# Minibinder interface on a Natrialbaceae HicB family protein

The surface covered by this binder ran from the edge of the target's β-sheet, across a neighbouring helix, to its C-terminal tail. The target was a HicB family protein from Natrialbaceae, possibly a single domain, and the binder was a 90-residue helical miniprotein. All structures and effects described here came from computational prediction, not measurement.

Target sequence: MPSDADSDADADADTHTERELTVDLSAYDELRDETVSLRVNENGLYIADHEESGVSSQGQSEEIAIENLQEAVSTYRDGQSDDTGDDWL

Starting binder: MSFEELLKENEDEFEEILKKGIEELKDLLEELKNGEITPEEAKEKLKDIAKFIPKIIVKFGKEMPDELIEALNKAIKLIRKLKKEIKKKQ

At the start, the binder's second helix laid P54, I57 and V58 against target Y76, while K43 and L46 reached target L89 in the tail. Its third helix ran from D66, beside target H16 and N41, through I69 on the sheet to I76 and R80 on the target helix. Each mutant carried one swap and was compared with the reference, the best design up to that point.

## 1. I69L

Once I69L was made, the predicted interaction with the target remained about as strong as in the starting design. Like isoleucine, leucine in the third helix lay against target strand residues S56, S57 and Q58, and binder I79 picked up a contact with target T75. The site apparently accepted a differently branched side chain of equal size. The swap was not kept.

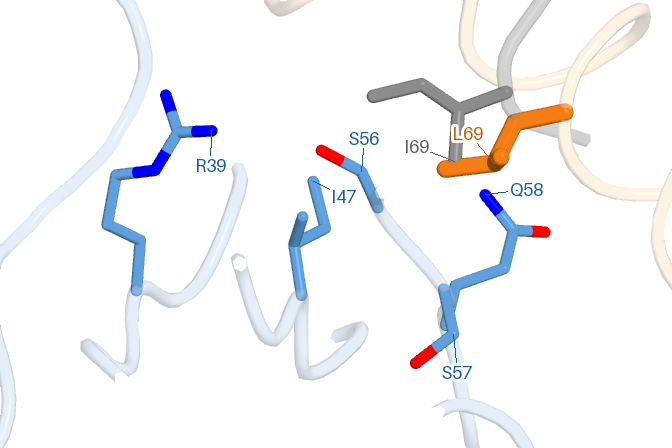
I69L beside target R39, I47 and S56 to Q58, with the old side chain gray, the new one orange and target residues blue. Only one of the repeated predictions is pictured each time, with dashes for its possible hydrogen bonds; some don't hold up in repeat predictions, and the text doesn't count them.

## 2. A50I

The binder bearing A50I was predicted to engage the target far more tightly than the reference did. Alanine in the second helix had made no consistent contact, whereas isoleucine reached target D78 and W88. Binder L46 shifted from target L89 to W88, P54 added target Q80, and I79 met target T75. The larger hydrophobic side chain probably filled a gap between the target's helix and tail, giving the tryptophan a surface to rest on. This mutant became the reference.

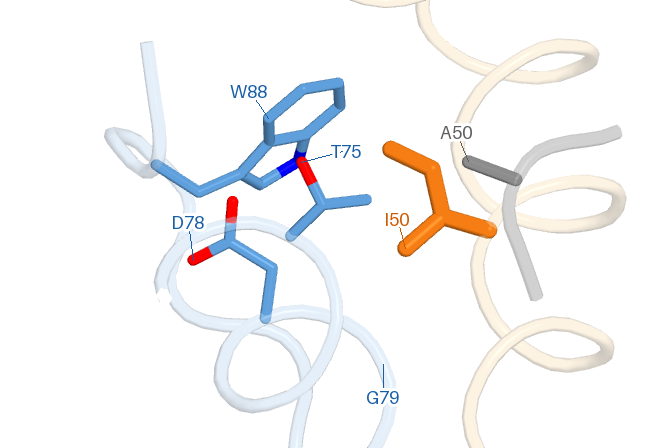
A50I with target T75, D78, G79 and W88.

## 3. N73F

In the presence of N73F, modelled binding appeared greatly diminished. In the reference, this third-helix asparagine only grazed target S57, Q58 and N68; phenylalanine settled against N68 alone. Binder I53 lost its contact with target T75, although K47 gained a salt bridge to target D86. The ring may have been too bulky for this polar spot. The reference was unchanged.

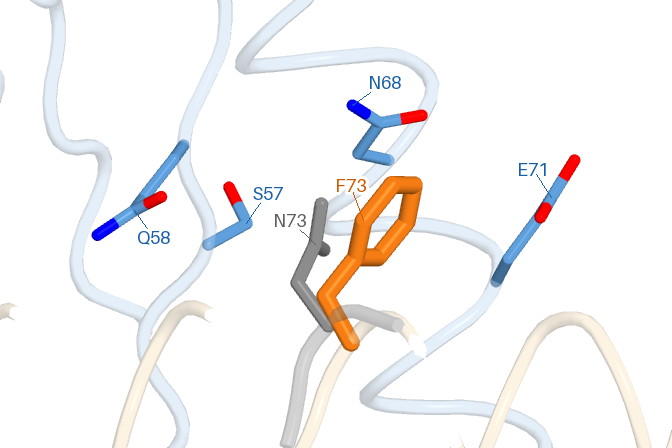
N73F with target S57, Q58, N68 and E71.

## 4. V58K

Once V58K was made, the predicted interaction was strengthened. Valine in the second helix no longer had a stable target contact in the reference, and lysine only brushed target Y76 and Q80. Such light contacts did not explain the gain, though a positive charge may have suited this acidic target. V58K joined A50I in the reference.

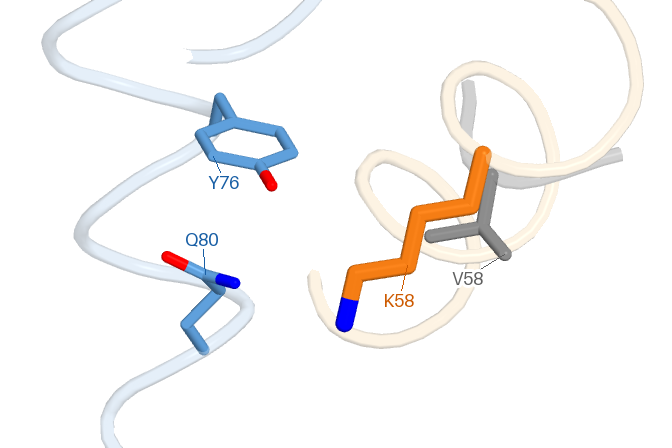
V58K with target Y76 and Q80.

## 5. I69M

The binder bearing I69M was expected to hold the target much less tightly than the reference did. Methionine retained target S56 and Q58 but lost S57, and nearby binder D66 lost its hydrogen bond to target N41. A long, flexible chain probably fitted the strand less snugly than isoleucine or leucine. The swap was dropped.

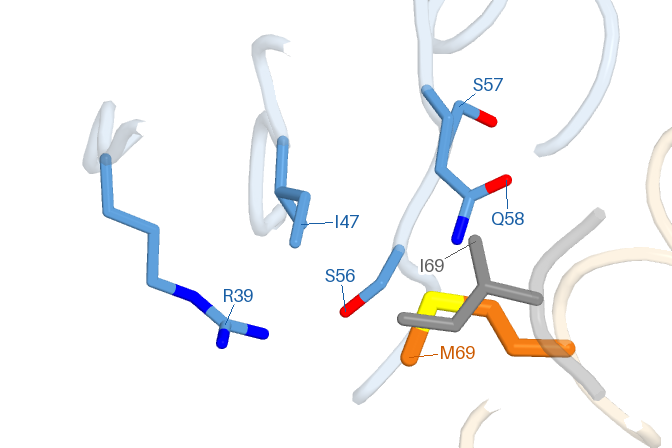
I69M with target R39, I47, S56, S57 and Q58.

## 6. K51E

With K51E present, predicted binding appeared essentially unaffected. The second-helix lysine had been in marginal contact with target G79 and D82, and glutamate had no lasting partner. Tolerance of a charge reversal suggested that this position contributed little. The reference kept lysine.

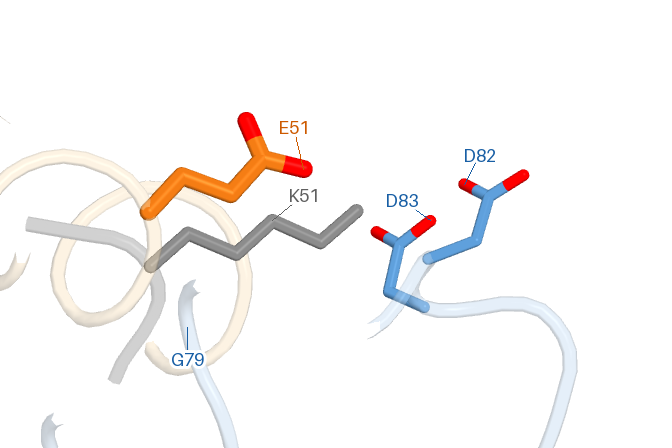
K51E with target G79, D82 and D83.

## 7. D66Y

Once D66Y was made, the modelled interaction was severely undermined. Near the start of the third helix, aspartate had hydrogen-bonded to target H16 and N41 and made a backbone hydrogen bond with target D14, despite lying close to that residue's like charge. Tyrosine lost these bonds and only skimmed target D14, L45 and Q58. Losing this compact polar network was the likely cause, and the swap was discarded.

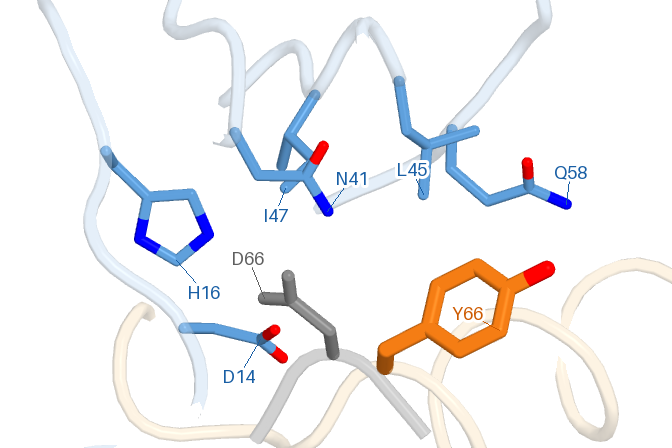
D66Y with target D14, H16, N41, L45, I47 and Q58.

## 8. I69R

The binder bearing I69R was predicted to bind less tightly than the reference. Arginine kept the contacts with target S56 to Q58, added I47 and hydrogen-bonded to S56. However, it brought a positive charge close to target R39, and binder D66 lost its bond to target H16. Repulsion and the disturbance at D66 plausibly outweighed the added contacts. Isoleucine stayed.

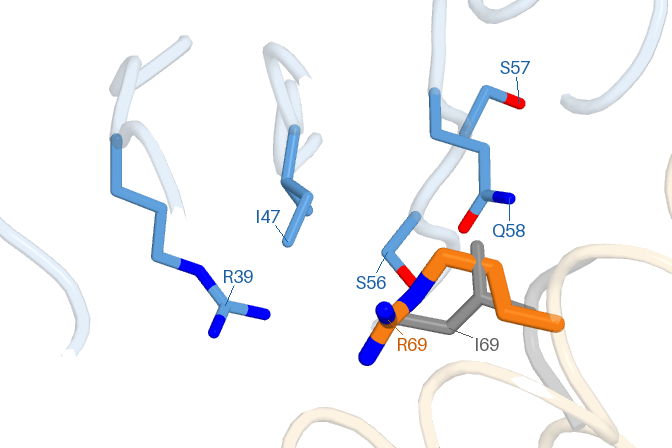
I69R with target R39, I47, S56, S57 and Q58.

## 9. K47L

In the presence of K47L, computed binding was about the same. Lysine and leucine both lay against target W88 from the second helix. The lysine's hydrocarbon stem was presumably already doing what leucine could do for the tryptophan ring. The swap was not carried forward.

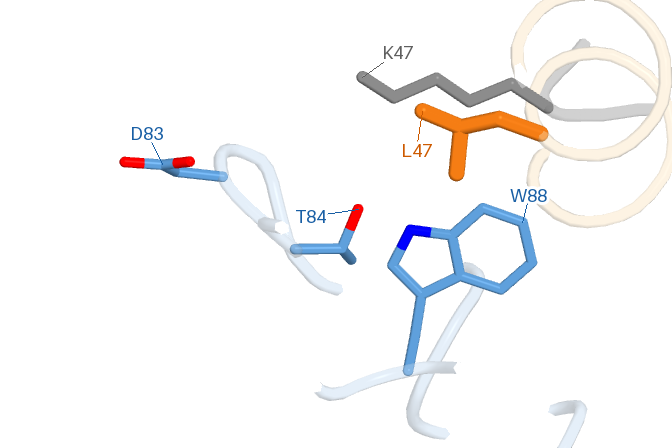
K47L with target D83, T84 and W88.

## 10. G61Q

Once G61Q was made, the predicted interaction was roughly preserved. Glycine, in the loop between the binder's second and third helices, had just reached target G54. Glutamine found no consistent contact, so the added side chain seemed to have little to offer the interface. The reference stayed as it was.

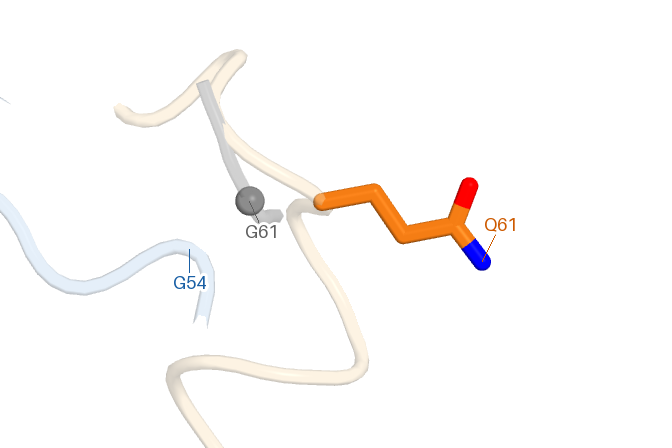
G61Q with target G54.

## 11. K87I

The binder bearing K87I was expected to engage the target about as tightly as the reference did. Lysine near the end of the third helix had rested on target L89, and isoleucine gave up that contact. This outer edge of the interface apparently mattered little. Lysine was retained.

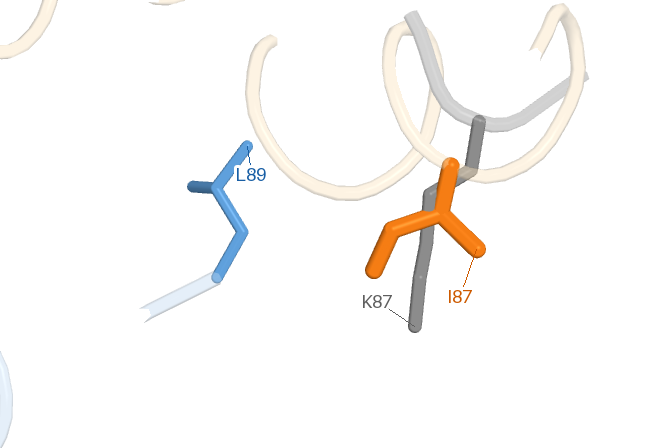
K87I with target L89.

## 12. I57L

With I57L in place, predicted binding appeared sharply reduced. Both side chains reached from the second helix to target V55 and Y76, but binder I79 lost its contact with target T75. Moving the branch point may have spoiled a close fit in this hydrophobic site between sheet and helix, and shifted the binder slightly. The swap was rejected.

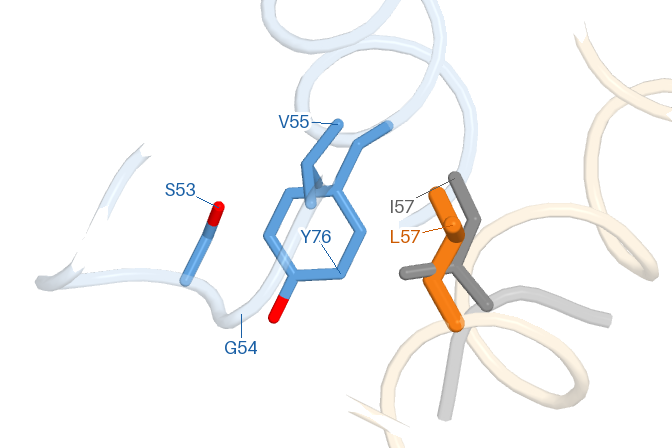
I57L with target S53, G54, V55 and Y76.

## 13. I57M

Once I57M was made, the modelled interaction was weakened. Methionine met the same target residues as isoleucine, V55 and Y76, so the contacts alone did not account for the loss. Together with I57L, the result suggested that the site favored isoleucine's β-branched shape, with flexible methionine adapting better than leucine. The reference was unchanged.

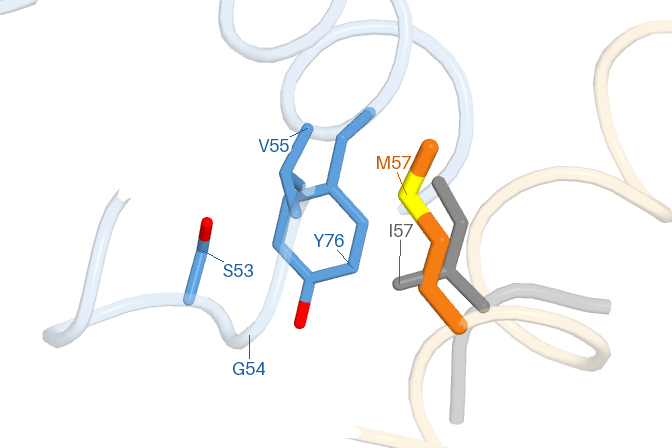
I57M with target S53, G54, V55 and Y76.

## 14. I69V

The binder bearing I69V was predicted to hold the target less tightly than the reference did. Valine still touched target S56, S57 and Q58 but, being one carbon smaller, probably covered them less fully. Across the swaps at this position, only leucine, with the same size as isoleucine and also branched, had held level. Isoleucine was kept.

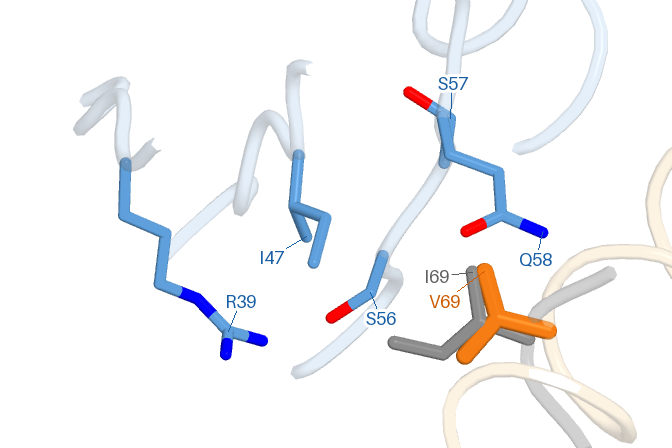
I69V with target R39, I47, S56, S57 and Q58.

## 15. D66L

In the presence of D66L, computed binding appeared diminished. Leucine traded the aspartate's hydrogen bonds with target D14, H16 and N41 for a nonpolar contact with target I47, and binder I79 came away from target T75. As with tyrosine, the missing polar network was the likely cost, and removing the like charge beside D14 did not compensate. The swap was dropped.

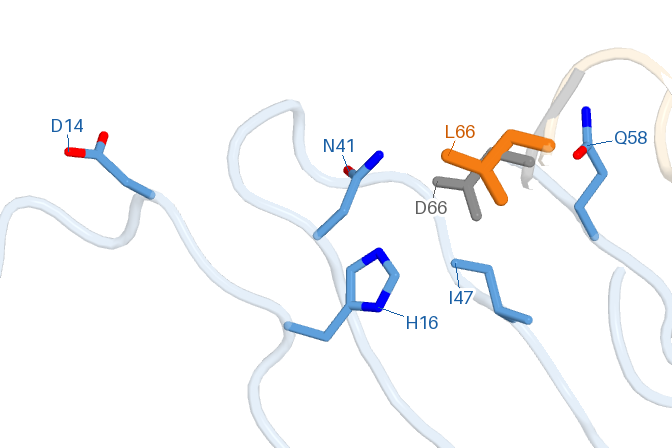
D66L with target D14, H16, N41, I47 and Q58.

## 16. E70T

Once E70T was made, the predicted interaction stayed near that of the reference. The third-helix glutamate had only brushed target Q58, and threonine made similarly faint contact with target L45 and Q58. Neither charge nor length seemed important at this rim position. Glutamate remained.

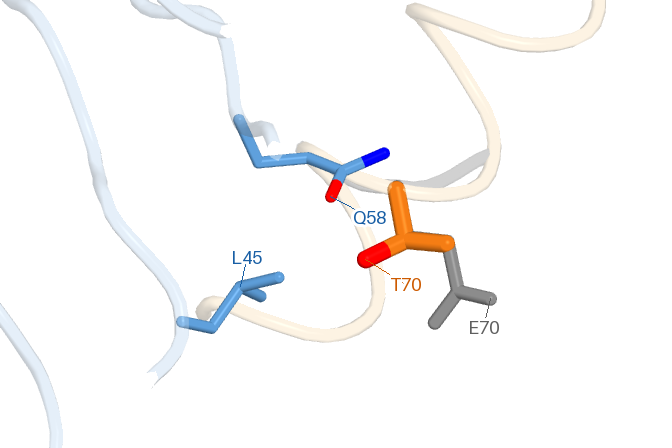
E70T with target L45 and Q58.

## 17. K77Q

The binder bearing K77Q was modelled as binding about as tightly as the reference. Glutamine in the third helix turned a glancing contact with target N68 into a hydrogen bond, while binder R80 lost its salt bridge to target E71. The gain and loss may have cancelled. The swap was not adopted.

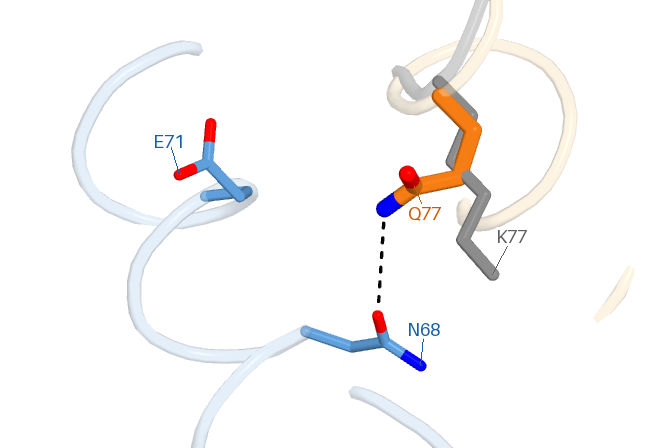
K77Q with target N68 and E71.

## 18. I76Q

With I76Q present, predicted binding appeared much weaker. From the third helix, isoleucine had covered E71, A72 and T75 on the target helix. Glutamine lost E71 but kept the other two, hydrogen-bonding to T75 and the A72 backbone. Binder I50 also gained target T75, and N73 bonded to target S57. The new bonds probably could not repay the cost of burying a polar amide where a hydrophobic side chain had fitted. The reference kept isoleucine.

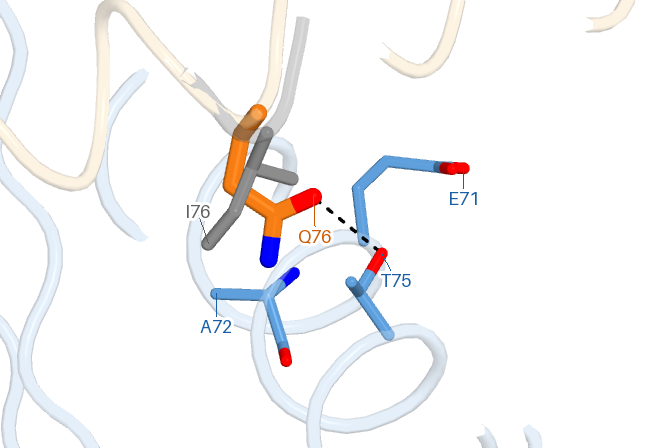
I76Q with target E71, A72 and T75.

## 19. K47R

Once K47R was made, the predicted interaction was strengthened. Arginine lay against target W88 as lysine had, while binder K43 lost target L89 and N73 lost target S57, so the contacts offered no clear explanation. The flat, charged guanidinium group may have suited the tryptophan ring and acidic tail better than either lysine or leucine. This mutant became the reference.

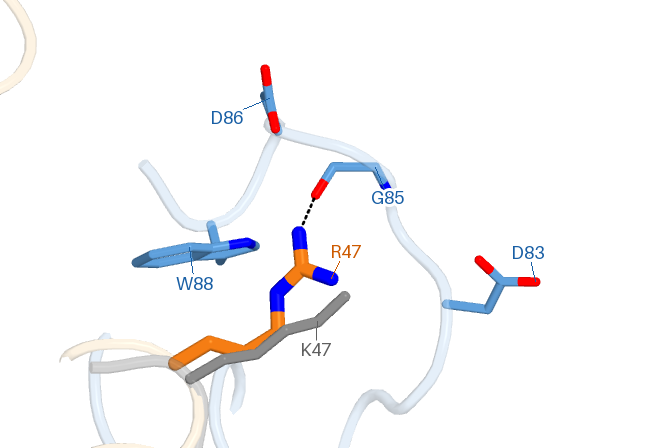
K47R with target D83, G85, D86 and W88.

## The final design

The best design was A50I+V58K+K47R, with all three swaps in the second helix. It was predicted to bind far better than the starting design, and its interface was modelled with confidence.

Final binder: MSFEELLKENEDEFEEILKKGIEELKDLLEELKNGEITPEEAKEKLRDIIKFIPKIIKKFGKEMPDELIEALNKAIKLIRKLKKEIKKKQ

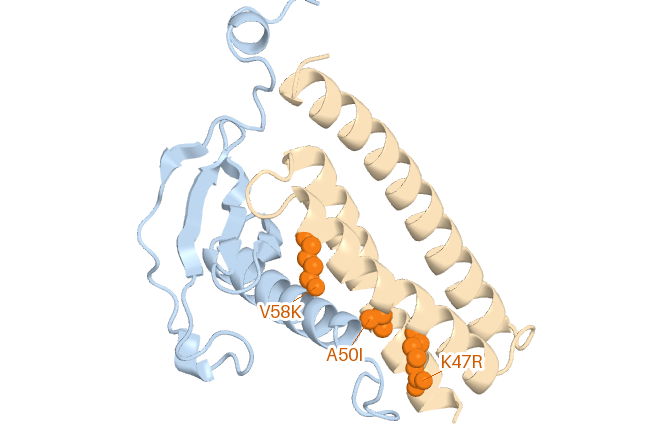
The final complex, with the target pale blue, the binder pale orange and the side chains changed by A50I+V58K+K47R as orange spheres.

## What the target wanted from a binder

The predictions favored closely fitted hydrophobic side chains at four binder positions. These were isoleucine at 50 against target T75, D78 and W88; isoleucine at 57 against target V55 and Y76; isoleucine or leucine at 69 on target S56 to Q58; and isoleucine at 76 on target E71, A72 and T75. At binder position 66 they favored aspartate, hydrogen-bonded to target H16 and N41.

Around that core, arginine was preferred at binder position 47, beside target W88, and lysine at 58. The final model also paired binder K43, K62, R80 and K83 with target D86, E51, E71 and D78 respectively, though none of those binder residues was swapped. Binder positions 51, 61, 70, 77 and 87 tolerated the one swap tried at each.

The predictions argued against aromatic bulk at binder positions 66 and 73, leucine in place of D66, and a polar amide at 76. They also disfavored leucine or methionine at 57 and a smaller or longer side chain at 69, including a positive one near target R39. At these core positions, matching shape and polarity appeared to matter more than adding contacts.